# Nanobody mutants against a Bacteroidota sorting domain protein

The target is a secretion system C-terminal sorting domain-containing protein from unclassified Bacteroidota.

Target sequence: MFFVLFARSRLSYPNPSSGQVTVRYALPEAAHVEMALFDMLGRRMQELASESQSARSHRLTFDTEGLSSGMYFIHMRADDFTATQAVTIVK

Starting nanobody, numbered sequentially: QVQLVESGGGLVQAGGSLRLSCAASGRTISTFTMGWFRQAPGKEREIVGAIDLMFDITYYADSVRGRVTISRDYAQNTVYLQMNSLKPEDTAVYYCAAQVAGGAKRVTDPSDYDYWGQGTQVTVSS

Backbone model:
């Protein structure tokens, strides 16, 4: 299993300071998914998912409002499977 | 170039408690996932629990859930396995293992762990 992150602050008129991060991943089997965003110090910034999900490709989008520009980590656990992906947020 | 040394095993009566230690040397453990496995005679090595030290996230096998707790002491470069309400079926050699950072992995799969300790025997008498 693998997920791809593409993170960028997108200008949104009339709110140019807002931005989104899209997370794409695939589950080879149905699982309970816990996904959260962490900063470089390992501090939990926000929960992204906490739910059962089916065996397919998934797409999750979250708002970066309230986050500074910088490097963050998206950590996913799907039952006993774990993955971590660095993401750079630009504002 | 990571060395792991388990300690704290021994003989304990059913219902008792035991704390195992896993001291690491060579590298700091602060970004590793550390796993505790056990192997009873004639059985396959199985997960007991794991901790992702970078994010402080734990996993426990169903067979021990509610009876074990993993903790750590970064100053000693050590993780611990506290086992309570021990049963004769908990009798096994207990191993500490480390997944160094990178990639997607299964916390329950011994082949996904890069470094292993020698093991410490836990025997639970009735």
């Amino acid at each position: 299993m693998f997920f791809v992150l593409f993170a960028r602050s997108r200008l949104s008129y009339p709110n140019p300071s807002s931005g989104q991060v899209t997370v794409r991943y695939a589950l080879p089997e149905a699982a309970h998914v816990e996904m959260a965003l962490f900063d470089m110090l390992g501090r939990r910034m926000q929960e992204l998912a906490s739910e059962s999900q089916s065996a397919r490709s998934h797409r999750l989008t979250f708002d970066t409002e309230g986050l500074s520009s910088g490097m963050y980590f998206i950590h996913m656990r799907a039952d006993d499977f774990t993955a971590t992906q660095a993401v750079t947020i630009v504002k | 170039q990571v060395q792991l040394v388990e300690s704290g095993g021994g003989l304990v009566q059913a219902g008792g408690s035991l704390r195992l230690s896993c001291a690491a040397s060579g590298r700091t453990i602060s970004t590793f996932t550390m796993g505790w496995f056990r192997q009873a005679p004639g059985k396959e090595r199985e997960i007991v629990g794991a901790i992702d030290l970078m994010f402080d996230i734990t996993y426990y096998a169903d067979s021990v859930r509610g009876r074990v707790t993993i903790s750590r002491d970064y100053a000693q470069n050590t993780v611990y396995l506290q086992m309570n309400s021990l049963k004769p079926e908990d009798t096994a050699v207990y191993y500490c293992a480390a997944q160094v950072a990178g990639g997607a992995k299964r916390v329950t799969d011994p082949s996904d762990y890069d470094y292993w300790g020698q093991g410490t025997q836990v025997t639970v008498s009735s």

All structures and binding effects here are a model's predictions, presumably reasonable guesses but not measurements.

## M54I/T108N

Binder M54 in CDR2 rests against target F73, and T108 in CDR3 hydrogen-bonds to target D80. The mutant scores level with the starting design, which remains the current lead. In a shifted pose, I54 reaches target F38, F73 and H75, while N108 only grazes D80. Gains and losses may cancel.

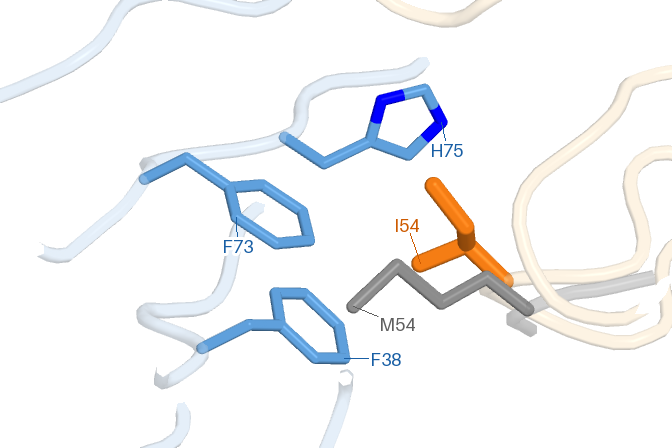
M54I near target F38, F73 and H75, with the old binder overlaid on the new pose (old side chain gray, new orange, target blue). Dashes in these pictures mark polar contacts in a single prediction; the text follows the consensus of the predictions, so the two can differ.

## I57K

Binder I57 in CDR2 lies against target F38 and H75. Lysine is predicted to stabilize the complex and is carried forward. The pose shifts: K57 forms a salt bridge with target E34, and binder D52 pairs with target R77 and H75. These polar contacts probably outweigh the lost hydrophobic packing.

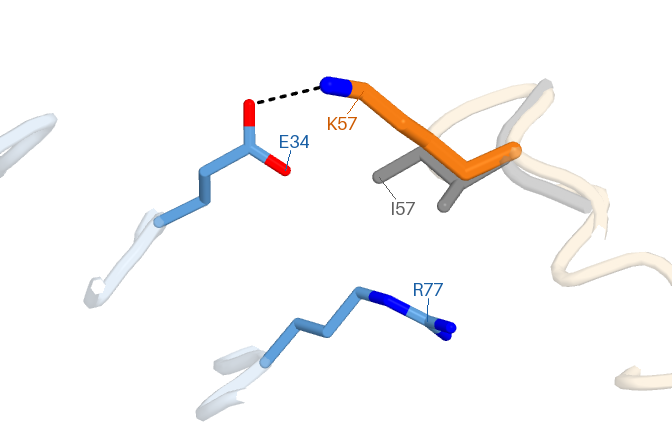
I57K with target E34 and R77, the old binder overlaid on the new pose.

## G103S

Binder G103 in CDR3 makes a backbone hydrogen bond with target T84. Predicted binding is essentially unchanged, so glycine stays. S103 merely brushes target T82, A83 and T84, suggesting that this particular bond is dispensable.

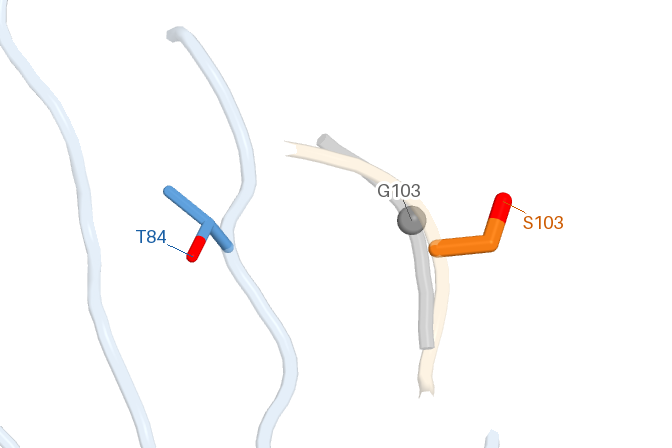
G103S beside target T84.

## T31A/K105Y

Binder T31 in CDR1 skims target M40, L41, G42 and F73, while K105 in CDR3 bonds through its backbone to target T82. This mutant scores far below the current lead. A31 has no lasting contact, Y105 retains the backbone pairing, and binder D52 loses its salt bridge to target R77. Either change could be responsible.

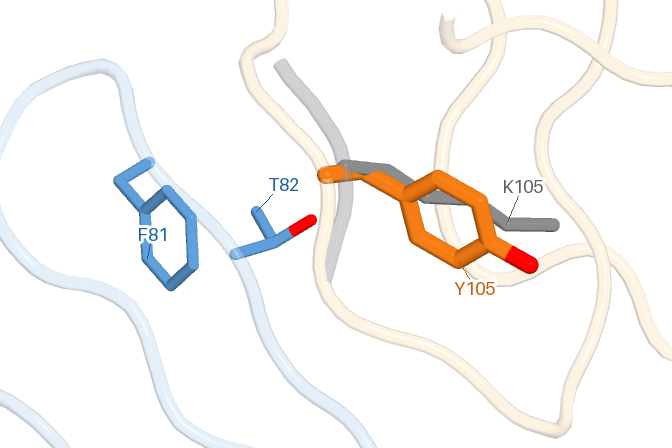
K105Y near target F81 and T82.

## M54R

Binder M54 now contacts target F38, F73 and H75. The arginine mutant is predicted to bind more tightly and becomes the current lead. R54 stays against F38 and H75 without forming a salt bridge. Its long, cationic side chain may suit aromatic rings, though the contacts alone do not explain the gain.

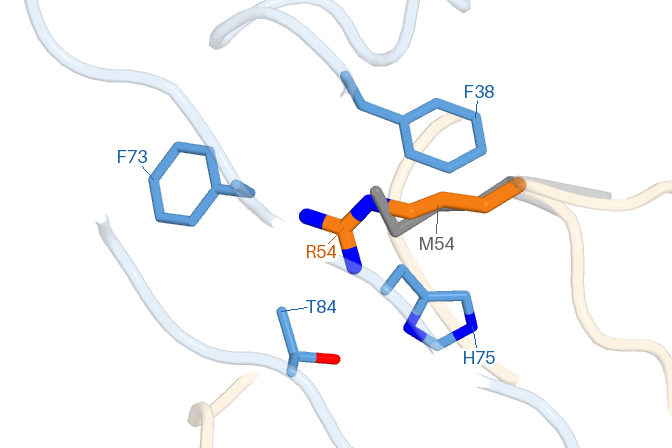
M54R among target F38, F73, H75 and T84.

## F55S

Binder F55 in CDR2 covers target E34, M35, A36, F38, R44, H75, M76 and R77. Serine is predicted to destabilize the complex severely and is dropped. The model cannot place the mutant reliably, probably because a small polar group cannot replace the ring across this broad patch.

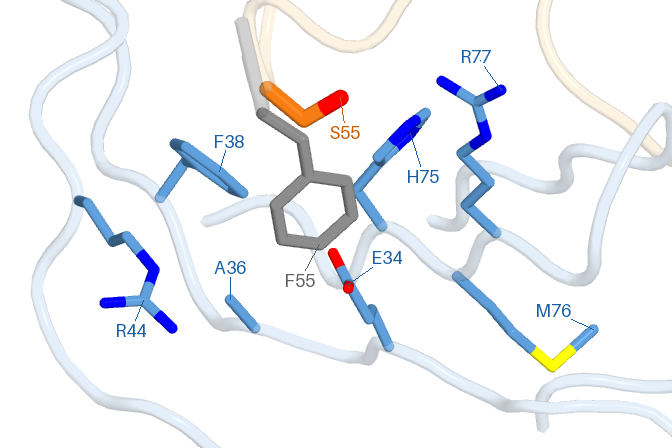
F55S with target E34, A36, F38, R44, H75, M76 and R77.

## F55W/G102P

Binder F55 occupies that same patch, and G102 in CDR3 lightly touches target T84. The pair scores far below the current lead. W55 keeps most of the contacts, and P102 still grazes T84, so the contacts reveal little. Tryptophan may be too bulky, or proline may restrict the loop.

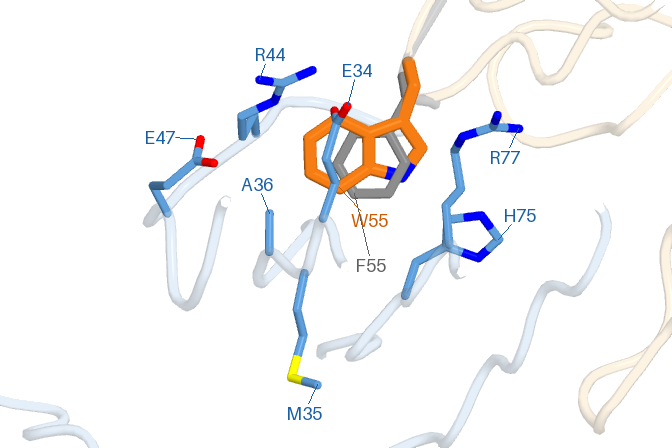
F55W near target E34, M35, A36, R44, H75 and R77.

## S30K

Binder S30 in CDR1 hydrogen-bonds to the backbone of target L41. Lysine makes little predicted difference and is not kept. K30 only brushes L41, implying that the bond contributes little.

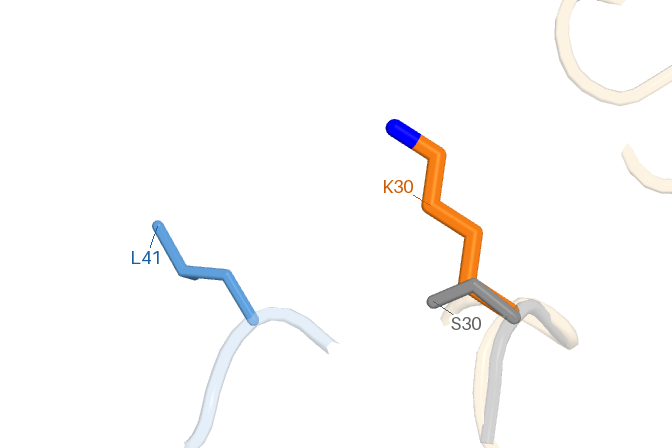
S30K beside target L41.

## R54S

Binder R54 leans on target F38 and H75. With serine, the nanobody is predicted to bind much more weakly, so arginine stays. S54 touches both residues and adds a backbone hydrogen bond to target R44, but binder F55 loses target F38 and binder D52 loses its packing against H75. A long side chain may help seat the surrounding loop.

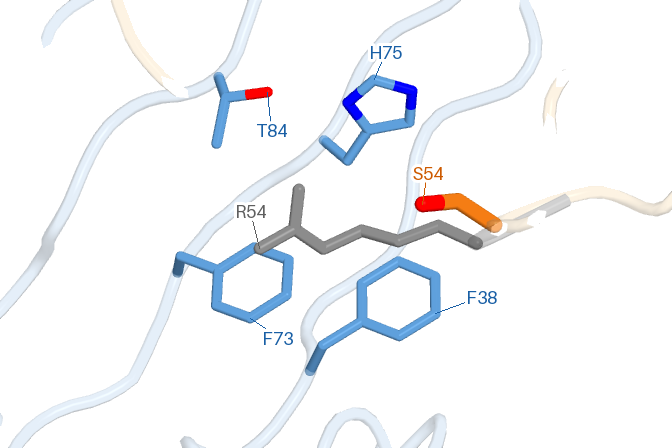
R54S among target F38, F73, H75 and T84.

## R54V

Valine is next at binder R54, over target F38 and H75. It scores below the current lead, by a smaller margin than serine. V54 retains both contacts and plausibly supplies some useful hydrophobic surface, but lacks arginine's reach and charge.

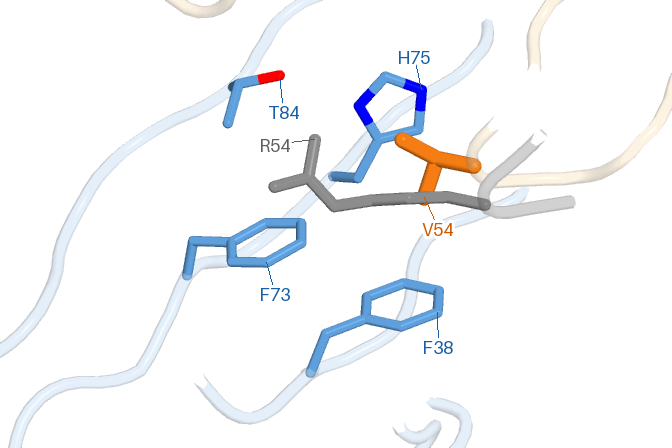
R54V among target F38, F73, H75 and T84.

## K57D/T108K

Binder K57 pairs with target E34 and touches R77, while T108 sits at the edge of target D80. These changes are predicted to destabilize the complex greatly and are discarded. The pose moves, D57 bonds to target H75 and R77, and K108 meets D80. Binder D52 loses H75, so D57 may be competing for its partners while abandoning E34, though T108K could also contribute.

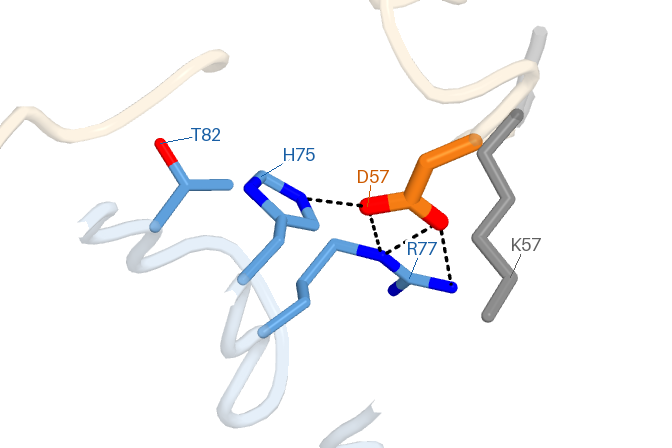
K57D with target H75, R77 and T82, the old binder overlaid on the new pose.

## K105D/R106H

In CDR3, binder K105 pairs with the backbone of target T82, and R106 forms a salt bridge with target D80 while lying against F81. The mutant falls far below the current lead in score. Its placement is too uncertain to assign contacts. Losing two positive charges and adding an acid near D80 is a plausible cause.

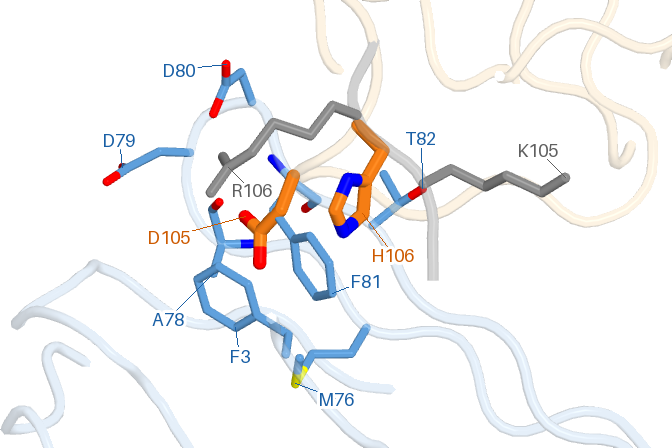
R106H and K105D overlaid on the earlier design's pose, near target D79, D80, F81 and T82.

## Q99I/V107I

In CDR3, binder Q99 grazes target T82, and V107 meets target D80 through packing and a backbone hydrogen bond. Together the changes are predicted to stabilize the complex, and both join the current lead. I99 has no persistent target contact, I107 preserves valine's interactions, and binder R106 gains packing against D80. The isoleucines may support the loop's shape, but their effects cannot be separated.

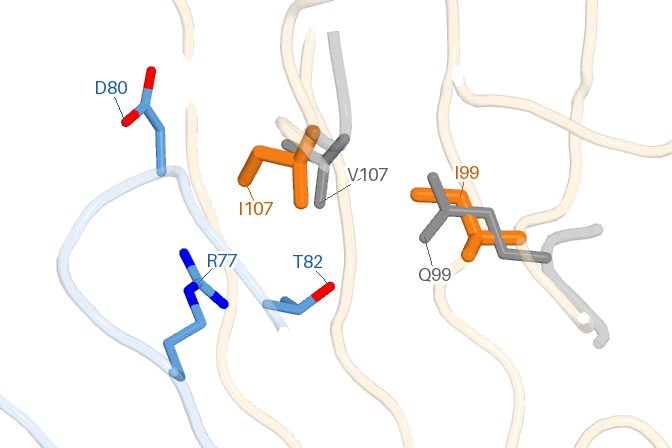
V107I and Q99I with target R77, D80 and T82.

## T31Y

Binder T31 is now just within reach of target G42. Tyrosine is predicted to weaken binding and is left behind. Y31 finds no stable partner, and binder R106 loses target F81. How the change would affect CDR3 is unclear.

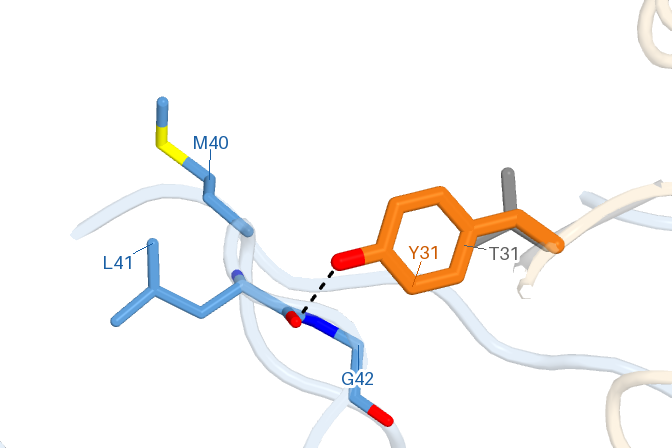
T31Y near target M40, L41 and G42.

## G102A/R106Y

Binder G102 skims target T84, while R106 contacts target F81 and pairs with D80. This mutant scores below the current lead. A102 settles against T84, and Y106 touches D80 and F81 but cannot make the salt bridge. The missing charge is a likely cause, though alanine may also constrain the loop.

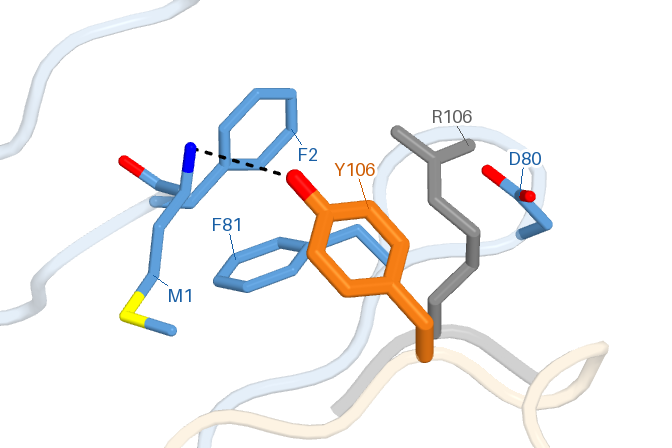
R106Y near target M1, F2, D80 and F81.

## I29S/K105R

Binder I29 in CDR1 has no consistent target contact, and K105 pairs with the backbone of target T82. Tighter binding is predicted, and the mutant becomes the current lead. S29 brushes target M40 and F73, R105 keeps the backbone bond, and binder F32 gains target F73, H75 and T84. Serine may free CDR1 to bring that ring into place, although neither change is tested alone.

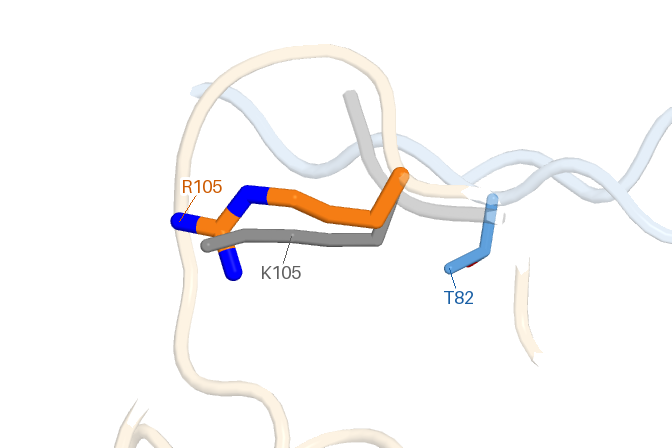
K105R beside target T82.

## G102E/R105M

Binder G102 and R105 now make backbone hydrogen bonds with target T84 and T82, respectively. The pair is predicted to destabilize the complex sharply and is not retained. No dependable binding geometry emerges. Replacing glycine may disturb the backbone pairing, and the shift toward negative charge may also hurt.

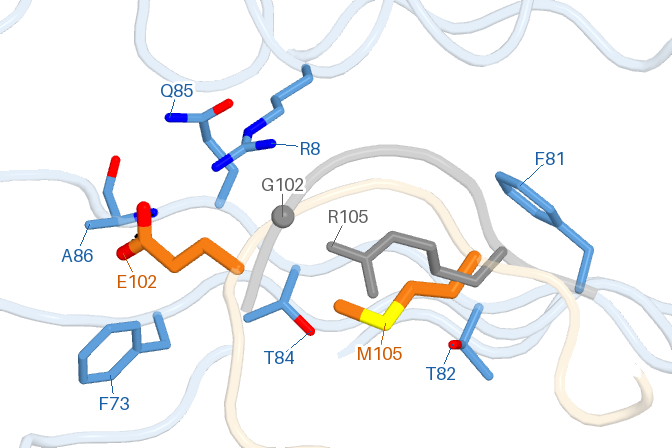
R105M and G102E near target R8, F73, F81, T82 and T84.

## Final design

The best design carries I29S/M54R/I57K/Q99I/K105R/V107I. It scores far above the starting nanobody, and its interface is predicted with confidence.

Final sequence: QVQLVESGGGLVQAGGSLRLSCAASGRTSSTFTMGWFRQAPGKEREIVGAIDLRFDKTYYADSVRGRVTISRDYAQNTVYLQMNSLKPEDTAVYYCAAIVAGGARRITDPSDYDYWGQGTQVTVSS

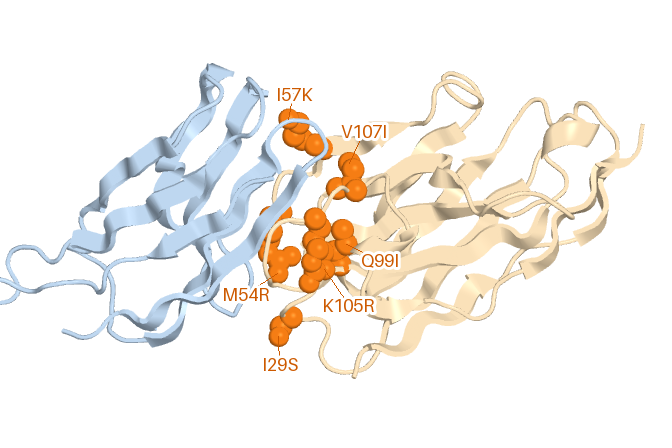
The final complex, with the target pale blue, the binder pale orange and side chains that differ from the start as orange spheres.

## What the target wants

The predictions favor a CDR2 that combines aromatic packing with matched charges. Binder F55 covers the patch around target A36, F38 and H75, with the long R54 alongside. Binder K57 pairs with target E34, and binder D52 with target H75 and R77. From CDR1, F32 adds a ring against target F73, H75 and T84.

In CDR3, the predictions favor backbone pairing of binder G102, R105 and I107 with target T84, T82 and D80, plus a positive side chain at binder 106 for D80.

The clearest things to avoid are short side chains at binder 54, serine at 55 and tyrosine at 31. Tryptophan at 55, an acid at 57, replacing G102 and removing the charge at 105 or 106 also look unfavorable, but that evidence comes only from paired changes.